Substitutions in an antibody Fv against a Pseudomonas DUF3077 domain-containing protein

Target, the Pseudomonas DUF3077 domain-containing protein: MIKIVPDPPRPLIHTPYFSIHSDISPHDALTQARELIRAVAQTLDEHCCAHAGEPGLSRLAHTAQAAESAAILLQHASERMSAEGEIA

Starting Fv, with heavy (HC) and light (LC) chains each numbered sequentially: VH: EVQLVQSGAEVKKPGASVKVSCKASGYTFTSYNIHWVRQAPGQGLEWIGGISPSYGVAYYRRKFQGRVTMTADTSTSTVYMELSSLRSEDTAVYYCARLEKNYLTLTRWFSYWGQGTLVTVSS VL: DVQVTQSPSSLSASVGDRVTITCRSSQSNSDSYGGNGASWYLHKPGKAPQLLIYDASTRASGVPDRFSGSGSGTDFTLTISSLQPEDFATYYCLQFIDYMFTFGQGTKVEIK

The two are predicted to dock like this:
């Protein structure tokens, strides 16, 4: 039986916290991942600023640094994918 | 172009409070923290604190803790700094400035500044 | 607790002179979070501070080549290779250490 509807909905990949379409482009996945890790890094940074001088901040500061580094790598990967797609 | 425009000069008596505004334009307001710096007559620059507009998280130099409150209004792209229990030594020009970061070197600085707001505390 | 000391506190110089200002913090970052990357500001009465140098050595947009910065760790230097009439001002360094900003006390550069 053929229905007069658009193509079937794209399958979703579910986790307890969010869902994504199974056909998400690598560029869009990297962009979304960058935004998530940026938010984590910003939250950690704000906490470190608000608690400056308190003991035990070193592990959180290093975690914030790791998150910023990951965001930079994700941005680089996203930019390379956009440039390659536009050349094609 | 990035602009930070501050409210006008204030004259206050000891014990009062003052609220200085800093209206941002020319960039995405929630993407950058705004910091406050003051200069008392004959003195150097002194960092007061800063605020993240996206989450409303503020942080202050210890000497101002308990007397200063910073808030942000994203609908007007404006940051406010309120200093309470004013003393004569709080007489100063107050500047807002936009925080810049280098995410590779994790260094920070202030590239754009408001024009300054003179707050005079006198009896 | 972090202190940032500039040297000298003031100086007198003539147009064309080479000027060197140093900036030293009393400590480095206690957990190696990022670099200090001292920044330098020019401040004239009645004007907002103007960024000259950031990341220790990078000139801000529009800042003339006569301004240069160097240093690392806790010690940084601003050099003006040939002082111009518009350069008579007070200069401040800024360091970010243990999640707090600390300005140096300032260096006033006056015309001789």
């Amino acid at each position: 039986m053929i229905k007069i509807v658009p193509d079937p909905p794209r399958p979703l990949i579910h986790t307890p916290y969010f869902s994504i379409h199974s056909d998400i482009s690598p560029h869009d996945a990297l962009t979304q991942a960058r935004e998530l890790i940026r938010a984590v890094a910003q939250t950690l940074d704000e906490h470190c600023c608000a608690h400056a001088g308190e003991p035990g901040l070193s592990r959180l500061a290093h975690t914030a640094q790791a998150a910023e580094s990951a965001a930079i790598l994700l941005q680089h990967a996203s930019e390379r994918m956009s440039a390659e797609g536009e050349i094609a | 172009e990035v602009q930070l425009v501050q409210s006008g000069a204030e004259v206050k008596k000891p014990g009062a409070s003052v609220k200085v505004s800093c209206k941002a334009s020319g960039y995405t307001f929630t993407s950058y923290n705004i910091h406050w710096v003051r200069q008392a007559p004959g003195q150097g620059l002194e960092w007061i604190g800063g605020i993240s507009p996206s989450y409303g998280v503020a942080y202050y130099r210890r000497k101002f803790q308990g007397r200063v409150t910073m808030t942000a209004d994203t609908s007007t792209s404006t940051v406010y700094m309120e200093l309470s229990s004013l003393r004569s030594e709080d007489t100063a020009v107050y500047y807002c400035a936009r925080l810049e970061k280098n995410y590779l070197t994790l260094t920070r600085w202030f590239s754009y500044w408001g024009q300054g707001t003179l707050v005079t505390v006198s009896s | 607790d972090v202190q940032v000391t500039q040297s000298p506190s003031s100086l007198s110089a003539s147009v064309g002179d080479r000027v060197t200002i140093t900036c030293r913090s009393s400590q480095s970052n206690s957990d190696s979070y990022g670099g200090n990357g001292a920044s330098w500001y020019l401040h004239k009465p009645g004007k907002a501070p103007q960024l000259l140098i950031y990341d220790a050595s990078t000139r801000a947009s529009g800042v003339p080549d006569r301004f240069s910065g160097s240093g690392s760790g806790t010690d940084f230097t601003l050099t003006i290779s040939s002082l111009q009439p518009e350069d008579f001002a007070t200069y401040y360094c800024l360091q970010f250490i243990d999640y707090m900003f600390t300005f140096g006390q300032g260096t006033k550069v006056e015309i001789k």

All structures and binding outcomes here were predicted by computer rather than measured.

Step 1. Predicted binding after HC Y59->R + HC L106->T was far worse than that of the baseline, the starting Fv. HC Y59 in CDR-H2 had rested against target C49 and A50, and HC L106 in CDR-H3 against target Q65. The variant could not be placed reliably. A charged arginine may have suited the nonpolar patch poorly, but neither substitution was tested alone.

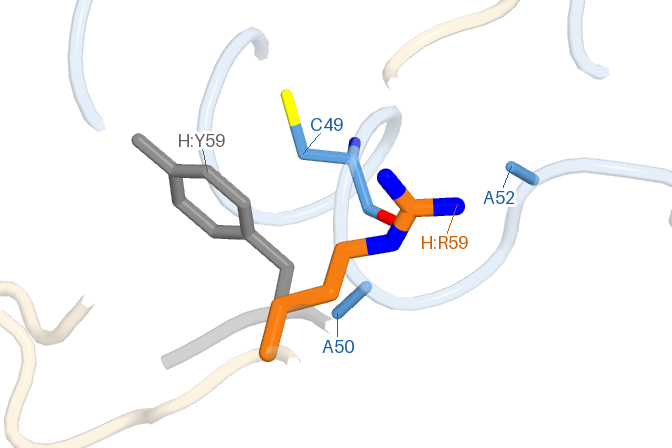
HC Y59->R near target C49, A50 and A52, with the old side chain gray, the new one orange and target residues blue. These views use one predicted model apiece and draw its polar contacts as dashes; the description keeps to bonds found in a majority of the models.

Step 2. With HC L106->G + LC Y33->L, the modelled hold on the target tightened, and this variant became the baseline. Glycine gave up the contact with target Q65, while the CDR-L1 leucine kept tyrosine's contacts with target A61 and Q65 and added H62. HC K101 also gained a salt bridge to target E68. Smaller side chains may have let the loops settle more favorably.

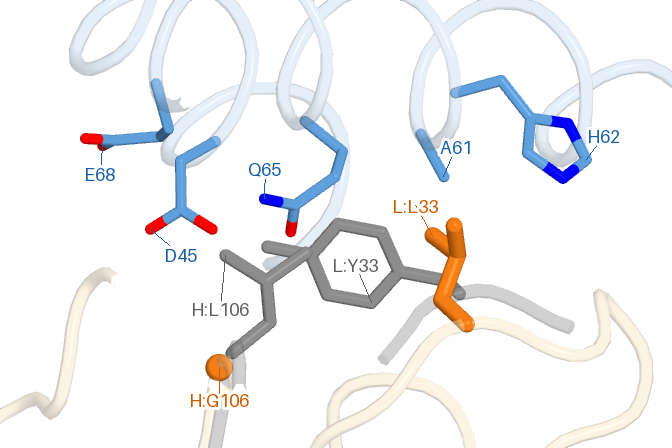
LC Y33->L + HC L106->G with target D45, A61, H62, Q65 and E68.

Step 3. HC S52->T + HC K101->N was expected to lower affinity sharply and was dropped. HC S52 had hydrogen-bonded to target Q42 and E46, and HC K101 had formed salt bridges with target D45 and E68. No dependable pose emerged. Losing a positive charge between two acidic residues was a plausible cause, although threonine could have contributed.

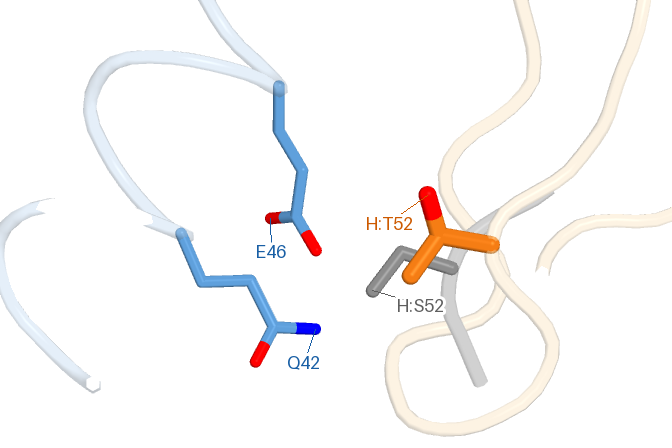
HC S52->T beside target Q42 and E46.

Step 4. When LC S32->T was applied, predicted binding persisted essentially unchanged, and the baseline stood. The CDR-L1 serine had no stable partner on the target, and threonine only grazed target H62, so its extra methyl group apparently had little to do.

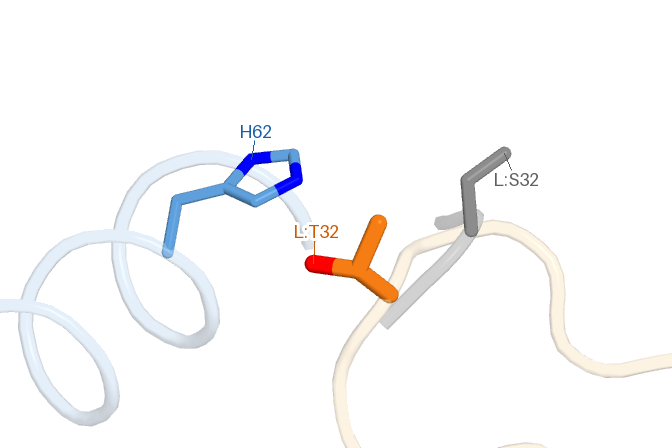
LC S32->T beside target H62.

Step 5. Computed binding after HC L104->I was on par with that of the baseline, which kept leucine. Leucine lay against target I72, whereas isoleucine only brushed it. This hydrophobic contact seemed to tolerate a change in branching.

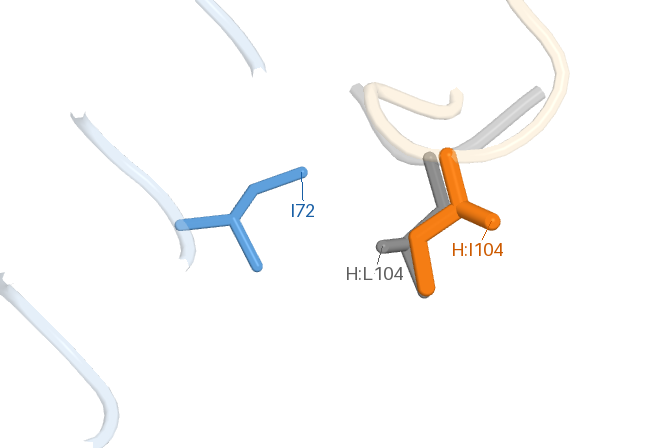
HC L104->I beside target I72.

Step 6. With HC Y55->L + HC Y59->I, the predicted hold loosened greatly, and both tyrosines stayed. HC Y55 had only skimmed target T43 and E46, while HC Y59 had covered target C49 and A50. As in step 1, the variant had no trustworthy pose. Both pairs removed HC Y59, which suggested, without proving, that its ring mattered.

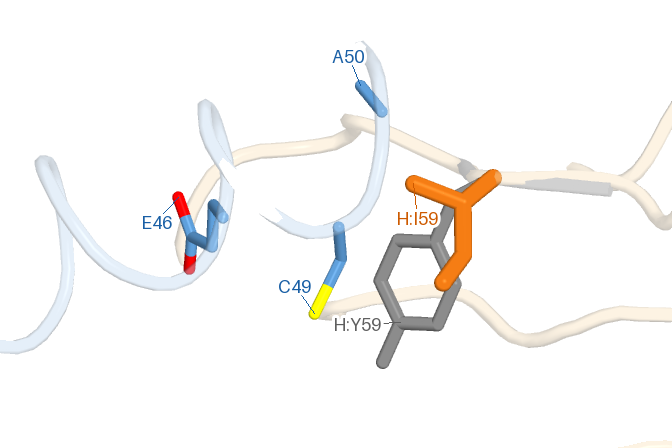
HC Y59->I, laid onto the earlier design's pose, with target E46, C49 and A50.

Step 7. HC Y103->R was expected to raise affinity and entered the baseline. The CDR-H3 tyrosine had simply leaned on target E68. Arginine kept that contact, added a salt bridge to the same glutamate and made a backbone hydrogen bond to target Q65. It also lay against target R38, but the new polar bonds apparently outweighed any repulsion between like charges.

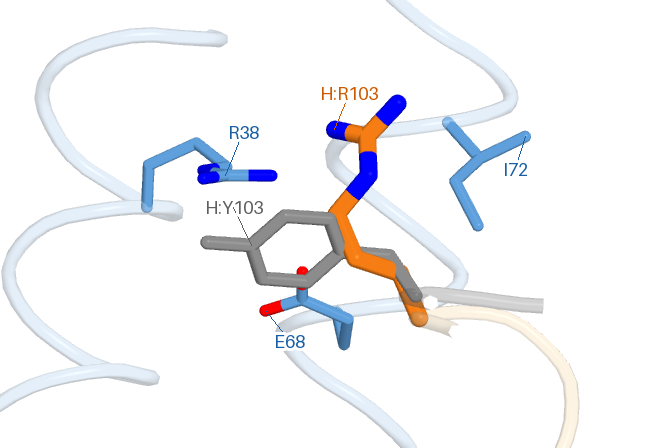
HC Y103->R with target R38, E68 and I72.

Step 8. When LC D98->K was applied, modelled binding stayed about the same, and aspartate was retained. This CDR-L3 residue lightly touched target A52 before the change, and A52 and G53 afterward. Indifference to a charge reversal fitted a position at the rim of the interface.

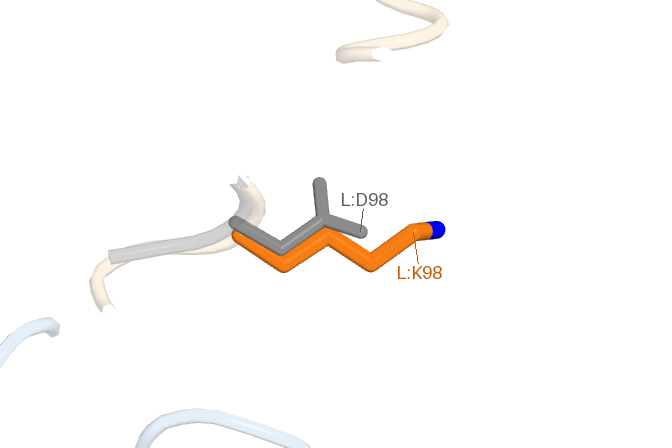
LC D98->K, with no target residue near enough to be drawn.

Step 9. Predicted binding after HC S54->K + HC K101->Y was worse than that of the baseline, so the pair was discarded. The hydrogen bond from HC S54 to target Q42 and the salt bridge from HC K101 to target D45 disappeared, and neither replacement found a lasting partner. HC R103 also lost its backbone bond to target Q65. These uncompensated polar losses probably explained the decline.

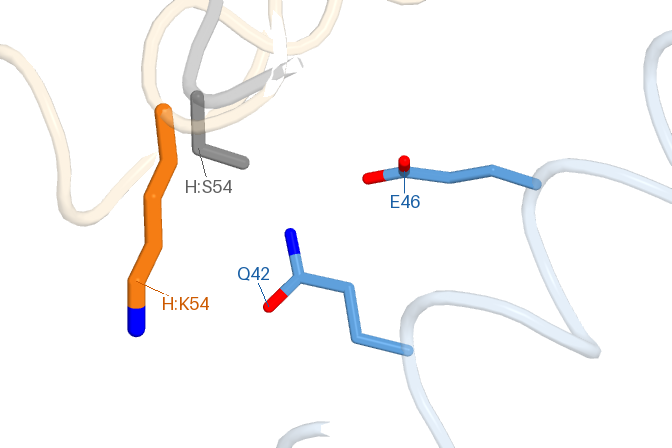
HC S54->K near target Q42 and E46.

Step 10. With HC S52->K, the computed hold loosened, and the baseline was kept. Lysine replaced serine's hydrogen bond to target E46 with a salt bridge, and hydrogen bonds appeared from LC D31 to target H62 and from LC Y99 to target D45. However, HC S54 lost its bond to target Q42. The long, charged side chain may have disturbed CDR-H2 more than the new bonds could repay.

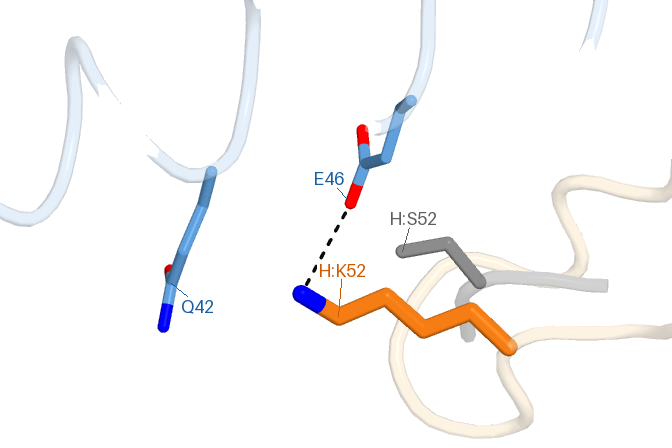
HC S52->K beside target Q42 and E46.

Step 11. HC S52->F + HC Y55->S was expected to raise affinity, and both were carried forward. Where HC S52 had engaged only target E46, phenylalanine spread across target Q42, D45, E46 and C49. At HC position 55, serine replaced tyrosine's glancing contacts with a hydrogen bond to target E46. The pair thus seemed complementary, with one residue covering the helix and the other taking over the polar bond, though their shares were not separated.

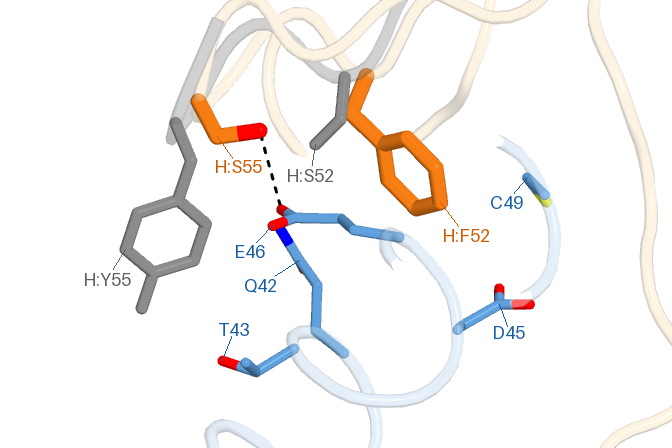
HC S52->F + HC Y55->S with target Q42, T43, D45, E46 and C49.

Step 12. When LC D31->N + LC L33->Y was applied, predicted binding held roughly steady, and neither was adopted. Asparagine kept the contact with target S58 and added A61, while tyrosine kept target Q65 but lost H62. The two changes may have offset each other, or each may have mattered little.

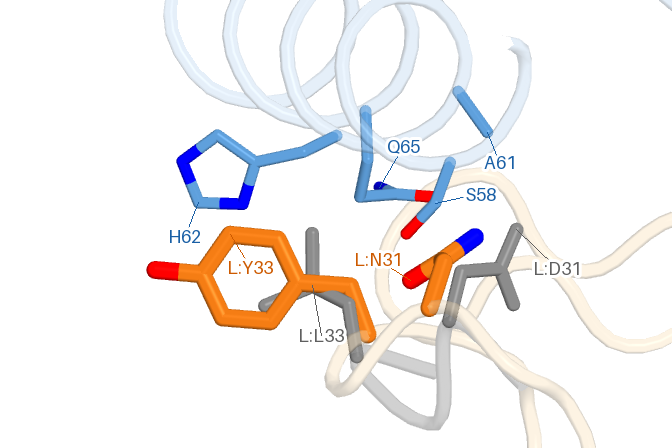
LC D31->N + LC L33->Y with target S58, A61, H62 and Q65.

Step 13. Modelled binding after HC F52->K + HC L104->Y was worse than that of the baseline, which remained in place. Tyrosine still met target I72, but lysine traded phenylalanine's broad coverage for packing and a salt bridge at target E46 alone. HC R103 reached target I72 and LC Y99 bonded to target D45, yet HC S54 again lost target Q42. The resemblance to step 10 made lysine the likelier cause.

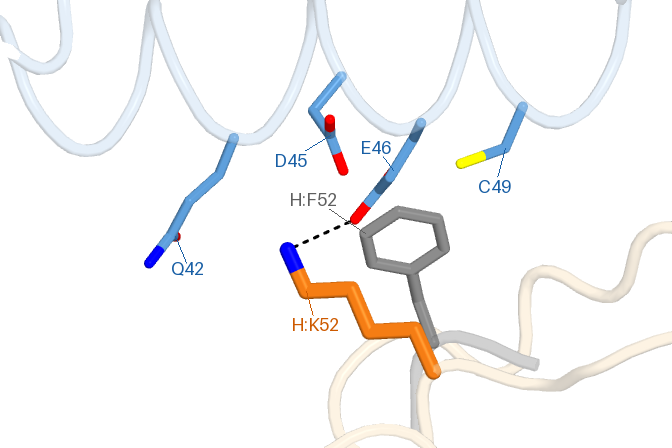
HC F52->K with target Q42, D45, E46 and C49.

Step 14. With HC S55->H, the predicted hold loosened, so serine stayed. Histidine preserved the hydrogen bond to target E46 and added packing against target Q42 and E46, so the contacts did not explain the result. A larger ring may have been harder to accommodate near HC F52.

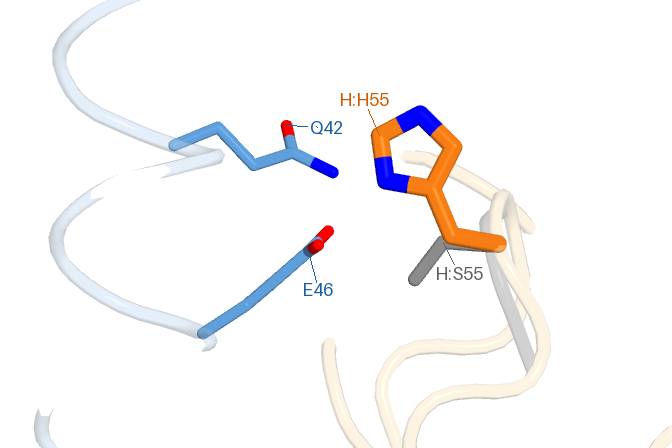
HC S55->H beside target Q42 and E46.

Step 15. LC D31->N + LC Y99->I was expected to lower affinity and was set aside. Isoleucine in CDR-L3 kept target C48 and C49 but exchanged A61 for A52. CDR-L1 contacts shifted too: LC N31 added target A61, LC S30 and S32 gained hydrogen bonds to target S58 and H62 respectively, and LC L33 left target H62 and Q65 for A61. HC S54 lost its bond to target Q42. Since asparagine had been tolerated in step 12, losing the tyrosine was the more probable cause.

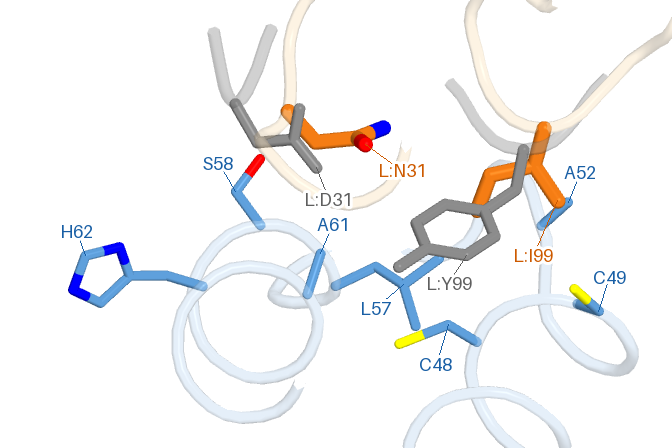
LC Y99->I + LC D31->N with target C48, C49, A52, S58, A61 and H62.

Step 16. When HC L104->I + LC L33->V was applied, computed binding was about the same, and the baseline stood. Isoleucine traded packing against target I72 for a backbone hydrogen bond to target Q65, while valine kept target H62 and Q65 and added A61. Both positions appeared to accept similar aliphatic residues.

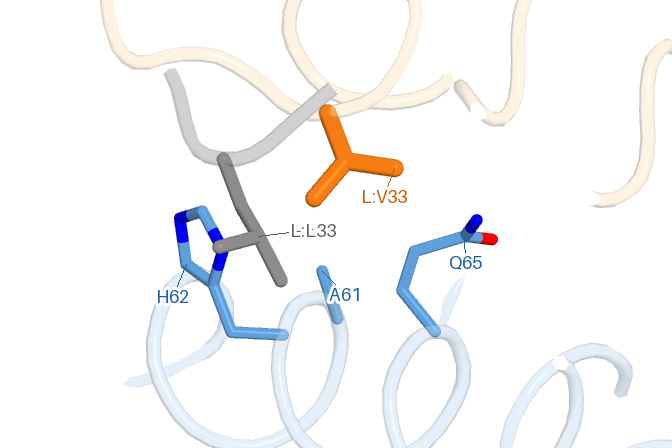
LC L33->V, with the old binder laid onto the new pose, beside target A61, H62 and Q65.

The best design was the baseline set in step 11, carrying HC S52->F + HC Y55->S + HC Y103->R + HC L106->G + LC Y33->L. It was predicted to bind far better than the starting Fv, and its interface was modelled with moderate confidence.

Final Fv: VH: EVQLVQSGAEVKKPGASVKVSCKASGYTFTSYNIHWVRQAPGQGLEWIGGIFPSSGVAYYRRKFQGRVTMTADTSTSTVYMELSSLRSEDTAVYYCARLEKNRLTGTRWFSYWGQGTLVTVSS VL: DVQVTQSPSSLSASVGDRVTITCRSSQSNSDSLGGNGASWYLHKPGKAPQLLIYDASTRASGVPDRFSGSGSGTDFTLTISSLQPEDFATYYCLQFIDYMFTFGQGTKVEIK

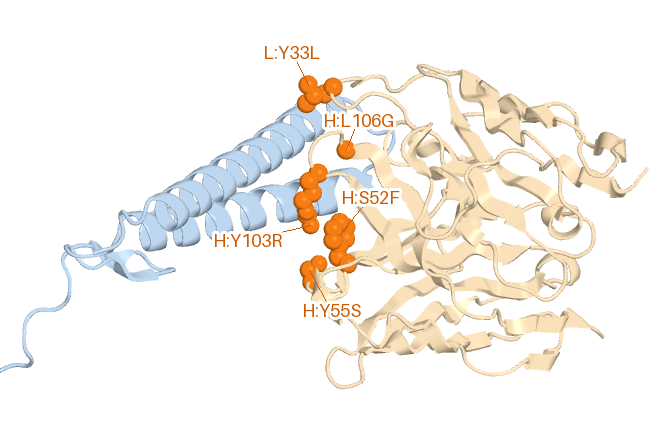
The whole final complex, with the target pale blue, the binder pale orange and side chains that differ from the start as orange spheres.

Overall, the predictions favored positive CDR-H3 side chains facing the target's acidic residues: HC K101 and R108 at target D45, and HC R103 at target E68. They also favored aromatic rings around target C49, supplied by HC F52, HC Y59 and LC Y99, alongside small hydrogen-bonding residues, HC S54 and S55, at target Q42 and E46. HC G106 was favored together with LC L33, while HC position 104 and LC positions 31, 32, 33 and 98 tolerated some variation. The predictions disfavored lysine at HC position 52 despite its salt bridge, histidine at HC position 55, and every pair that removed HC Y59, HC K101 or LC Y99. Loss of the bond between HC S54 and target Q42 repeatedly accompanied weaker predicted binding, even when new contacts formed elsewhere.